Mutational analysis of an antibody Fv against a Hymenobacter DUF4168 domain-containing protein

The site on this Hymenobacter DUF4168 domain-containing protein mixes aliphatic and aromatic side chains with charged and polar ones on a largely helical surface. A binder therefore had to cover nonpolar groups while finding partners for the polar groups it shielded from water. All structures and binding effects described here were computed, and none was measured experimentally.

Target sequence: MKAKSYILLAVFALFSTTSVMAGGPGDSPLATRAKTMTQQIAAKTHLNEGQYLKVKQLNLQMLTAVETLKKQRNMDTEAVDKQMAEIQDHYEWDLAAILWPRQMVAYREAKASMTAVNLR

Starting Fv: VH: EVQLVESGGGLVQPGGSLRLSCAASGYTISDYWMNWVRQAPGKGLEWVGDIDPYDGKINYNQNFKDRFTISRDKSKNTAYLQMNSLRAEDTAVYYCARENFLGDDGEGSHYWGQGTLVTVSS VL: DIQMTQSPSSLSASVGDRVTITCRASESVSGLLFNYLNWFQQKPGKAPKLLIYSASNLQSGVPSRFSGSGSGTDFTLTISSLQPEDFATYYCHQLYSTPRAFGQGTKVEIK

Co-folded model of the target and the binder:
């Protein structure tokens, strides 16, 4: 659980820092970030068109859940950390359902490489 | 076309052993979850165990972990269920199944063999 | 481990009846986008056949009288107008976590 929480933050940081650059006219900020995250995942995993659309929907839903959690003011830090970890677990379950096993390996290797960089 | 063919079932005495095979065609078995599921006569479906395609890790129903061993041979595109110390309550039809949540087309993905009967009887 | 409980265990119905079968998971089987709950039909001597995936999506080739609903821990399979070929045993099945699990089954019999 603790390692997953750090992996989630590292993945979000990588994709979040690039999401602002790809926004189109009329897209919400979360939709723009979701699109950018999807493009980065597609580059690592070689998504087909059906997978791409589902991953984009999943990314938007994950970012929306994170924003909703950030707006809750009645939770302490430990409770927020637990809910963030749950969001990451659910995200990775759904992502594994969309990706082929070989694509999921590529995703996890990319995520693990980014985590190693962040720890150093 | 995806096909799964079980073999190796038959009559065996209590305490005996059998190895079941699940020959897969139309796909590469190491790319997808492979499950063993059994059904005793007149009873429901019981999950026996699976092979995780990511790392090859084997997960077992705790009721069988000491007696049953799941494996695969990638060169033969075949999964195996080794059953030891068999008991009368192990009498069942044994299925192998490729049990992925979604298939390549984004719809449900579930392929079953026709099953192989194991009868444990004196 | 996630326990799957179906209700009822059996039912008797006539052709044309509306049939409802429920399935409860001891823990949530839902992610952010998907429900990891499938429904299967099994006839005697045959392997199970997938009817519904992700709680509510009809598998190709399955008649539209079958439908599914629910999320989290509570799920329902509905047959809107029972046909002679629908007399079978129905199973819910969770694919959320290992160990995987089936419900005990619901036998639908001719009244």
């Amino acid at each position: 659980m603790k390692a997953k929480s750090y992996i989630l933050l590292a993945v979000f940081a990588l994709f979040s820092t690039t999401s602002v650059m790809a926004g189109g006219p009329g897209d919400s900020p979360l939709a723009t970030r979701a699109k950018t995250m999807t493009q980065q995942i597609a580059a690592k995993t070689h998504l087909n068109e059906g997978q791409y659309l589902k991953v984009k929907q999943l990314n938007l839903q994950m970012l929306t859940a994170v924003e909703t959690l950030k707006k809750q003011r009645n939770m302490d830090t430990e409770a927020v950390d637990k809910q963030m970890a749950e969001i990451q677990d659910h995200y990775e379950w759904d992502l594994a359902a969309i990706l082929w096993p070989r694509q999921m390996v590529a995703y996890r290797e990319a995520k693990a490489s980014m985590t190693a960089v962040n720890l150093r | 076309e995806v096909q799964l063919v079980e073999s190796g079932g038959g009559l065996v005495q209590p305490g005996g052993s059998l190895r079941l095979s699940c020959a897969a065609s139309g796909y590469t078995i190491s790319d997808y979850w492979m499950n063993w599921v059994r059904q005793a006569p007149g009873k429901g479906l019981e999950w026996v165990g699976d092979i995780d395609p990511y790392d090859g890790k084997i997960n077992y129903n705790q009721n069988f972990k000491d007696r049953f061993t799941i494996s695969r041979d990638k060169s033969k595109n075949t999964a195996y269920l080794q059953m030891n110390s068999l008991r009368a309550e192990d009498t069942a039809v044994y299925y192998c199944a490729r049990e992925n949540f979604l298939g390549d087309d984004g719809e449900g993905s579930h392929y079953w063999g026709q099953g192989t009967l194991v009868t444990v009887s004196s | 481990d996630i326990q799957m409980t179906q209700s009822p265990s059996s039912l008797s119905a006539s052709v044309g009846d509306r049939v409802t079968i429920t399935c409860r998971a001891s823990e949530s089987v839902s992610g952010l986008l998907f429900n990891y709950l499938n429904w299967f039909q099994q006839k005697p001597g045959k392997a199970p056949k997938l009817l519904i995936y992700s709680a509510s999506n009809l598998q190709s080739g399955v008649p539209s009288r079958f439908s599914g609903s629910g999320s989290g821990t509570d799920f329902t399979l509905t047959i809107s107008s029972l046909q002679p070929e629908d007399f079978a045993t129905y199973y819910c099945h969770q694919l959320y976590s290992t160990p995987r699990a089936f419900g005990q089954g619901t036998k639908v019999e001719i009244k």

Numbering is sequential along each chain. Binder residues are marked VH or VL, and unmarked residues belong to the target. Each variant was made from, and compared with, the best design so far, called the template.

(1) VL F34K scored far below the template. VL Phe34, in CDR-L1, had packed against Asp94, Ala97 and Ile98, whereas the lysine variant had no reliable binding pose. Although lysine could in principle pair with Asp94, it was probably a poor cover for the two nonpolar residues.

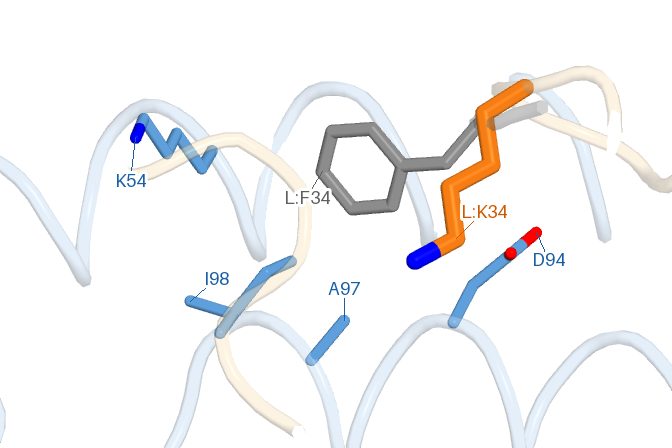
VL F34K is shown near target Lys54, Asp94, Ala97 and Ile98, with the old side chain gray, the new one orange and target residues blue. Only one of the repeated predictions is pictured each time, with dashes for its possible hydrogen bonds; some don't hold up in repeat predictions, and the text doesn't count them.

(2) The predicted effect of VL Y36V was strongly negative. VL Tyr36, also in CDR-L1, had hydrogen-bonded to the Asp94 side chain and the backbone of Trp93 and Asp94, while resting against Ala97. Valine lacks both the reach and the hydroxyl for this, and the complex became uncertain.

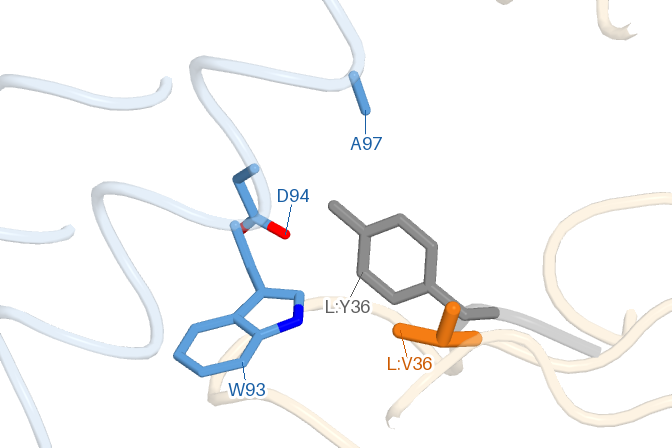
VL Y36V is overlaid on the earlier pose beside target Trp93, Asp94 and Ala97.

(3) VH D31S with VL L33A made binding much less likely, by the model. VH Asp31 in CDR-H1 had formed a salt bridge with Arg102. VL Leu33 in CDR-L1 had packed against Gln57 and Leu58 and made a backbone hydrogen bond to Asp94. No dependable pose remained, and the loss of charge could not be separated from the loss of nonpolar bulk.

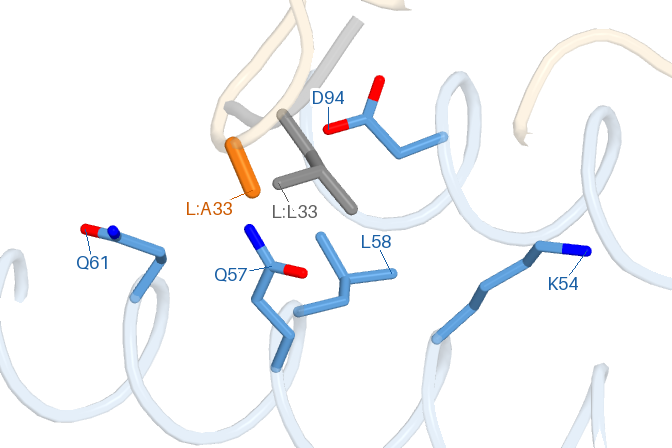
VL L33A is shown with target Gln57, Leu58 and Asp94.

(4) VL G31A scored above the template. The CDR-L1 glycine had only grazed His90 and Asp94, whereas alanine packed against His90. The added methyl group probably filled a small gap and may also have stiffened the loop. This variant became the template.

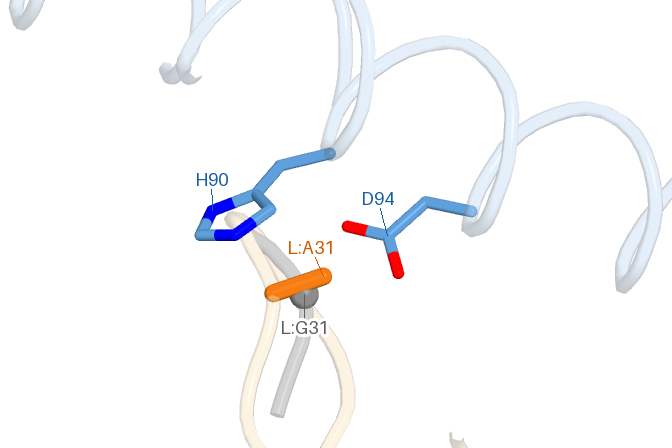
VL G31A is shown with target His90 and Asp94.

(5) VL L32N had a large negative predicted effect. VL Leu32 in CDR-L1 had lain against Leu58, Met62, His90 and Tyr91, with its backbone hydrogen-bonded to Asp94. Asparagine is similar in size but polar, which likely suited this mostly hydrophobic cluster poorly, and the variant could not be placed with confidence.

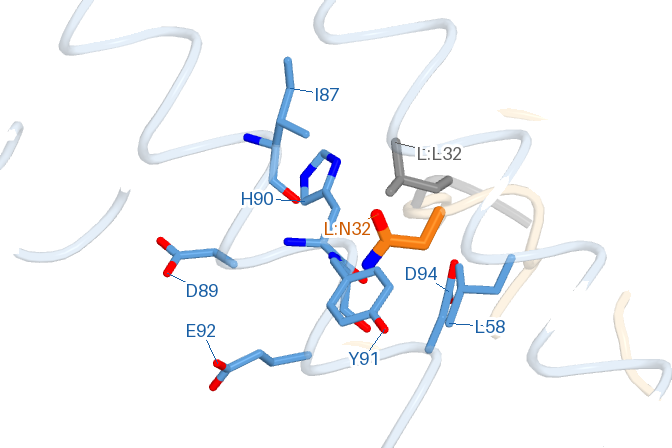
VL L32N is overlaid on the earlier pose near target Leu58, His90, Tyr91 and Asp94.

(6) Together, VL L32M and VL Y36F scored far below the template. Methionine kept a nonpolar side chain where leucine had met the Leu58 cluster, while phenylalanine removed the hydroxyl that had bonded to Trp93 and Asp94. The pose was unreliable, and this variant alone could not show which mutation was responsible.

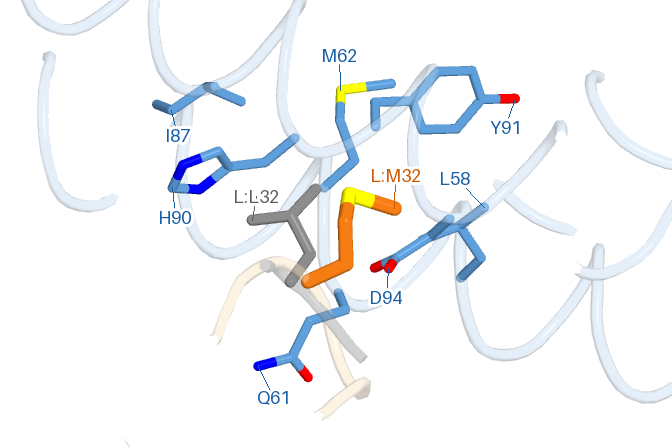
VL L32M is overlaid on the earlier pose near target Leu58, Met62, His90 and Tyr91.

(7) VL Y36F alone was also much less likely to bind, by the model. The ring that had touched Ala97 was retained, yet no convincing complex formed, pointing to the hydroxyl's bonds with Trp93 and Asp94. This mutation was enough to account for variant 6, leaving the effect of methionine unknown.

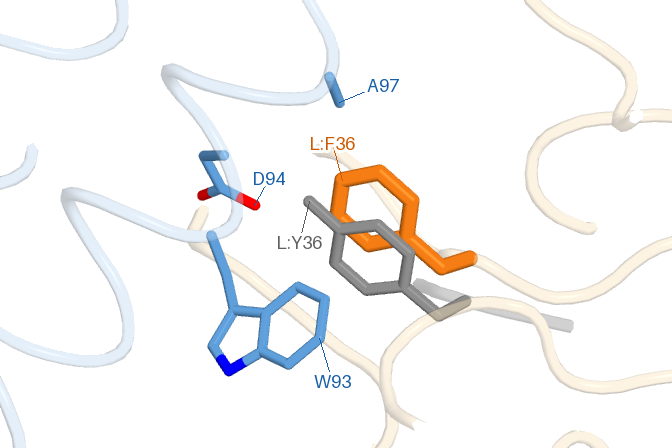
VL Y36F is overlaid on the earlier pose beside target Trp93, Asp94 and Ala97.

(8) For VL F34D, the predicted effect was strongly negative. A short carboxylate replaced the ring that had covered Asp94, Ala97 and Ile98, and the pose became uncertain. Repulsion from Asp94 may have contributed, but both charges had now fared poorly here, suggesting that lost nonpolar packing was the common cause.

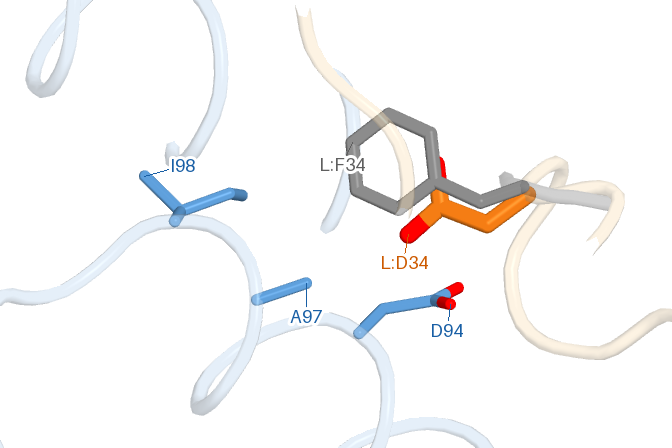
VL F34D is overlaid on the earlier pose beside target Asp94, Ala97 and Ile98.

(9) VL L95Y was more likely to bind than the template, by the model. Neither residue at this CDR-L3 position made steady contact with the target, so the benefit was presumably indirect. In CDR-H3, VH Phe101 gained packing against Trp100, and VH Leu102 gained packing and a backbone-to-backbone hydrogen bond with Ala97. Meanwhile, VL Phe34 lost contact with Ala97, and VL Tyr96 lost its hydrogen bond to His90. The mutation was carried forward.

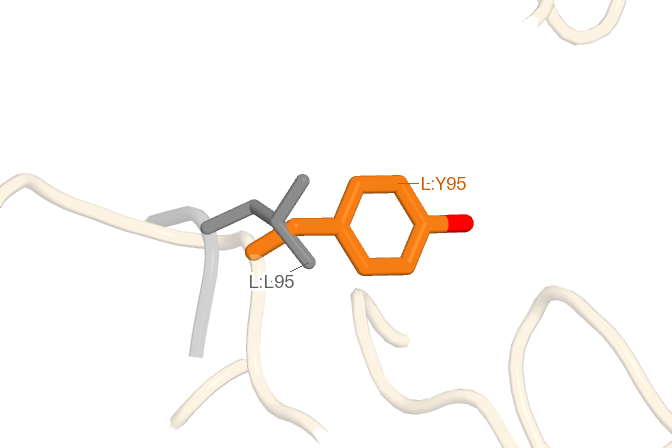
VL L95Y is shown, with no target residue close enough to be drawn.

(10) VH D104G scored about level with the template. This CDR-H3 aspartate had hydrogen-bonded to Trp100 in the starting design but by now only brushed it. Glycine lay in marginal contact with Gly50 and Gln51, and VL Phe34 gained packing against Lys54. The acidic side chain appeared to contribute little, and the template was unchanged.

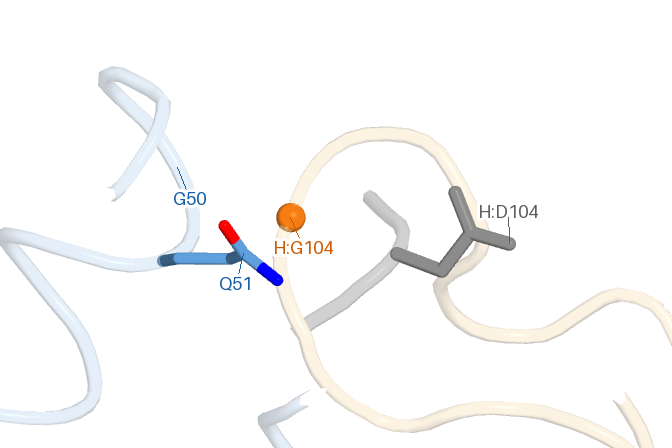
VH D104G is shown near target Gly50 and Gln51, with the old binder overlaid on the new pose.

(11) With VL L32R, the design fell far below the template. Leucine's contacts with Leu58, Met62, His90 and Tyr91 gave way to an unreliable pose. As with asparagine, a polar group probably could not replace the hydrophobic packing, and arginine added length and charge.

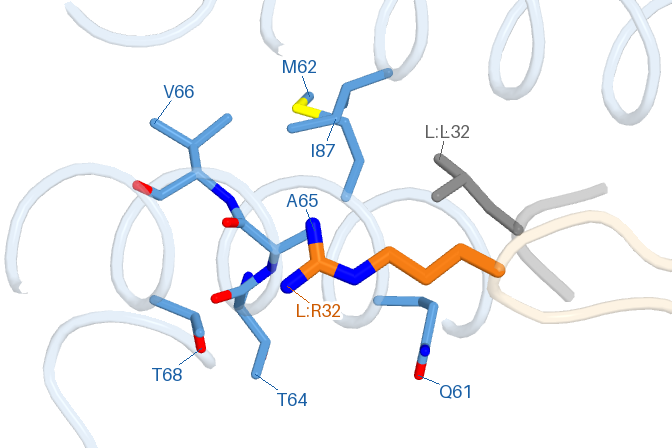
VL L32R is overlaid on the earlier pose near target Gln61, Met62 and Ile87.

(12) The combination of VH F101L and VL F34L had a large negative predicted effect. The pose shifted, taking the VH residue from Trp100 and Pro101 to Leu60, and the VL residue from Asp94 and Ile98 to Thr64. VH Pro53 also lost contact with Pro101, and VH Leu102 lost its packing against Ala97. The broad aromatic faces may have held the original arrangement, although neither mutation was tested alone.

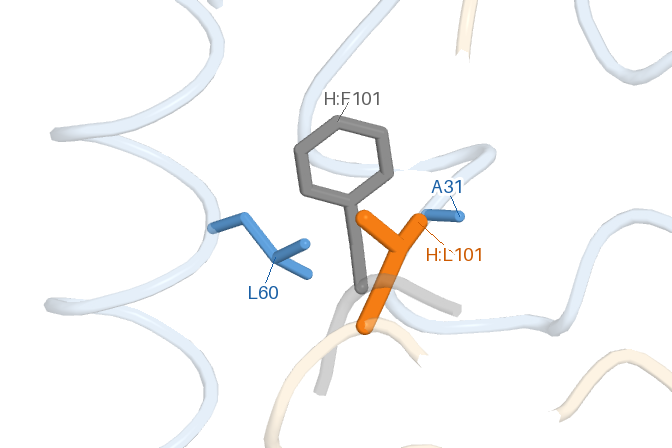
VH F101L is shown near target Ala31 and Leu60, with the old binder overlaid on the new pose.

(13) VL Y36F, repeated on the current template, again scored far below it. Here the tyrosine had packed against Trp93 and Ala97 and hydrogen-bonded to Asp94 and the Trp93 backbone. Without the hydroxyl no trustworthy pose emerged, so the added CDR-H3 contacts apparently could not compensate.

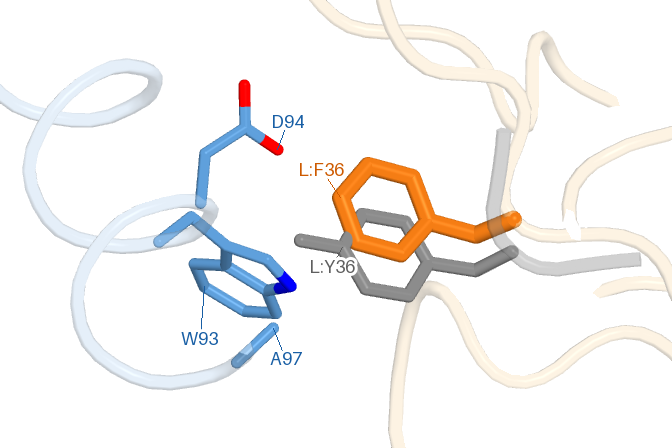
The repeated VL Y36F is overlaid on the earlier pose beside target Trp93, Asp94 and Ala97.

(14) VL Y36S was far less likely to bind, by the model. Serine only skimmed Trp93, without the tyrosine's hydrogen bonds or packing. New contacts of VH Leu102 with Lys54 and VL Leu32 with Ile87 did not offset this. Taken with valine and phenylalanine, the result suggested that the site needed a hydroxyl held at the full reach of the ring.

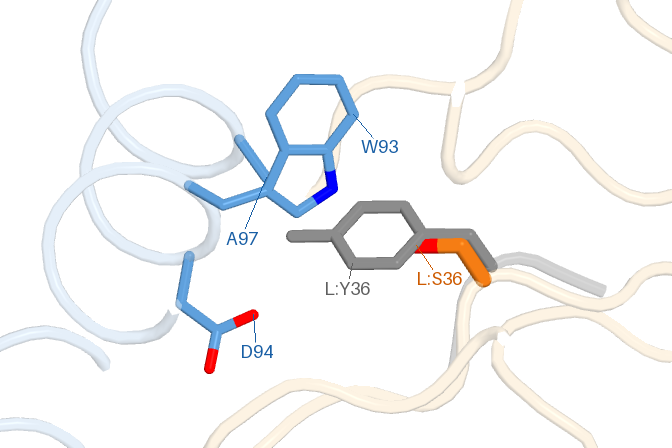
VL Y36S is shown with target Trp93, Asp94 and Ala97.

(15) The predicted effect of VL A31N was strongly negative. Alanine had packed against His90, whereas the asparagine variant could not be reliably positioned. A space that favored a methyl group over glycine was perhaps too tight for an amide, or unable to satisfy it.

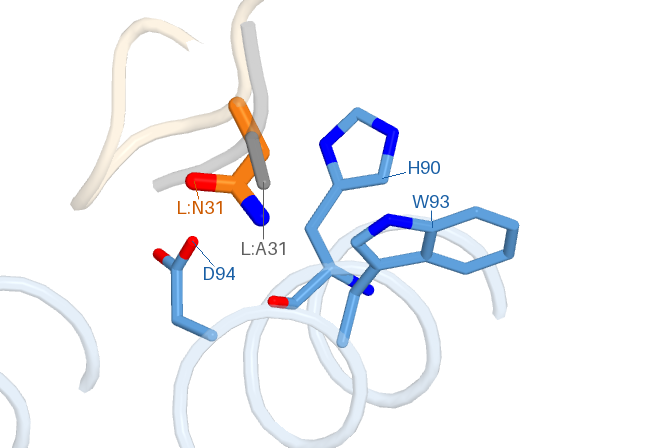
VL A31N is overlaid on the earlier pose near target His90, Trp93 and Asp94.

(16) VH D31L with VL T98S scored above the template. VH Asp31 no longer formed its original salt bridge and had only slight contact with Pro101 and Arg102. Leucine instead packed against Trp100, while VH Pro53 lost contact with Pro101. The CDR-L3 residue had no steady target contact as either threonine or serine. Covering the tryptophan was a plausible source of the gain, but the mutations were not separated, and both were carried forward.

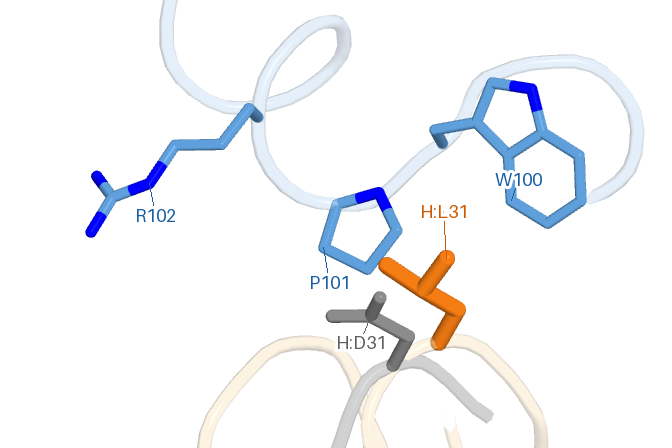
VH D31L is shown with target Trp100, Pro101 and Arg102.

(17) VH L102E made binding much less likely, by the model. The leucine's backbone had hydrogen-bonded to Lys54 and to the Ala97 backbone, and the variant had no well-defined pose. Glutamate could in principle keep those bonds, so the contacts did not explain the result. A charge may have been costly to bury or may have disturbed CDR-H3.

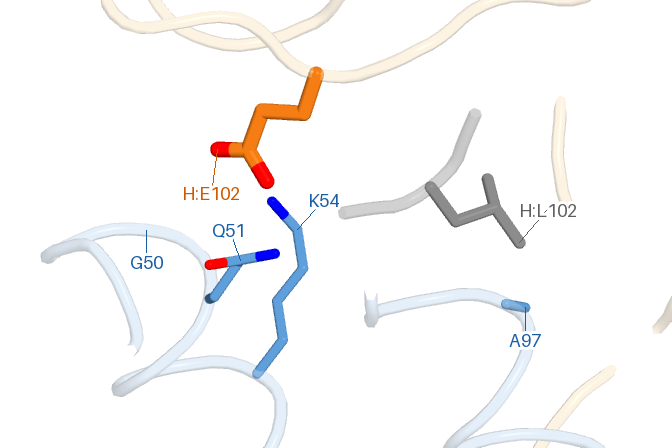
VH L102E is overlaid on the earlier pose near target Gly50, Gln51, Lys54 and Ala97.

The best design was variant 16, carrying VH D31L and VL G31A, L95Y and T98S. It scored far above the starting Fv, and its interface was predicted with confidence.

Final Fv: VH: EVQLVESGGGLVQPGGSLRLSCAASGYTISLYWMNWVRQAPGKGLEWVGDIDPYDGKINYNQNFKDRFTISRDKSKNTAYLQMNSLRAEDTAVYYCARENFLGDDGEGSHYWGQGTLVTVSS VL: DIQMTQSPSSLSASVGDRVTITCRASESVSALLFNYLNWFQQKPGKAPKLLIYSASNLQSGVPSRFSGSGSGTDFTLTISSLQPEDFATYYCHQYYSSPRAFGQGTKVEIK

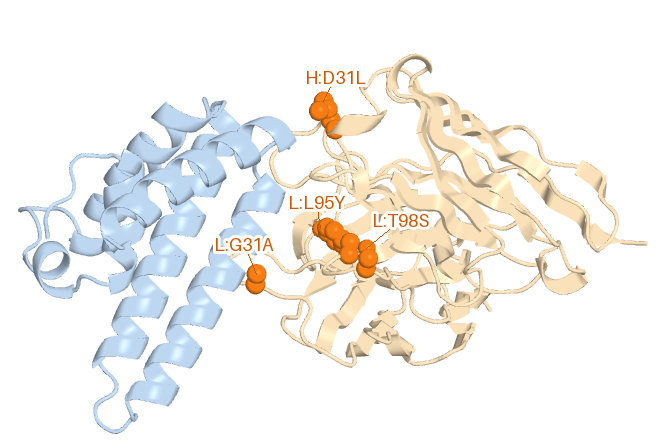
The final complex is shown with the target pale blue, the binder pale orange and side chains that differ from the start as orange spheres.

The predictions favored an interface anchored by CDR-L1. This meant a small alanine at VL 31 against His90, leucine at VL 32 in the Leu58, Met62, His90 and Tyr91 cluster, and phenylalanine at VL 34 over Asp94 and Ile98. VL 36 needed tyrosine, whose hydroxyl reached Asp94 and the Trp93 backbone. VL Leu33 added packing against Gln57 and Leu58, and VL Tyr96 met Trp93, while VL Tyr95 seemed to help indirectly.

On the other side, the modelled interface surrounded Trp100 with nonpolar and aromatic side chains from VH Leu31, Tyr32, Tyr54 and Phe101, though their individual contributions were not isolated. The backbones of VH Leu102 and Gly103 bonded to Ala97, and VH Asp105 paired with Lys54. The predictions argued against polar or charged replacements at VL 31, 32 and 34, glutamate at VH 102, exchanging both interface phenylalanines for leucine, and losing either the ring or the hydroxyl of VL Tyr36.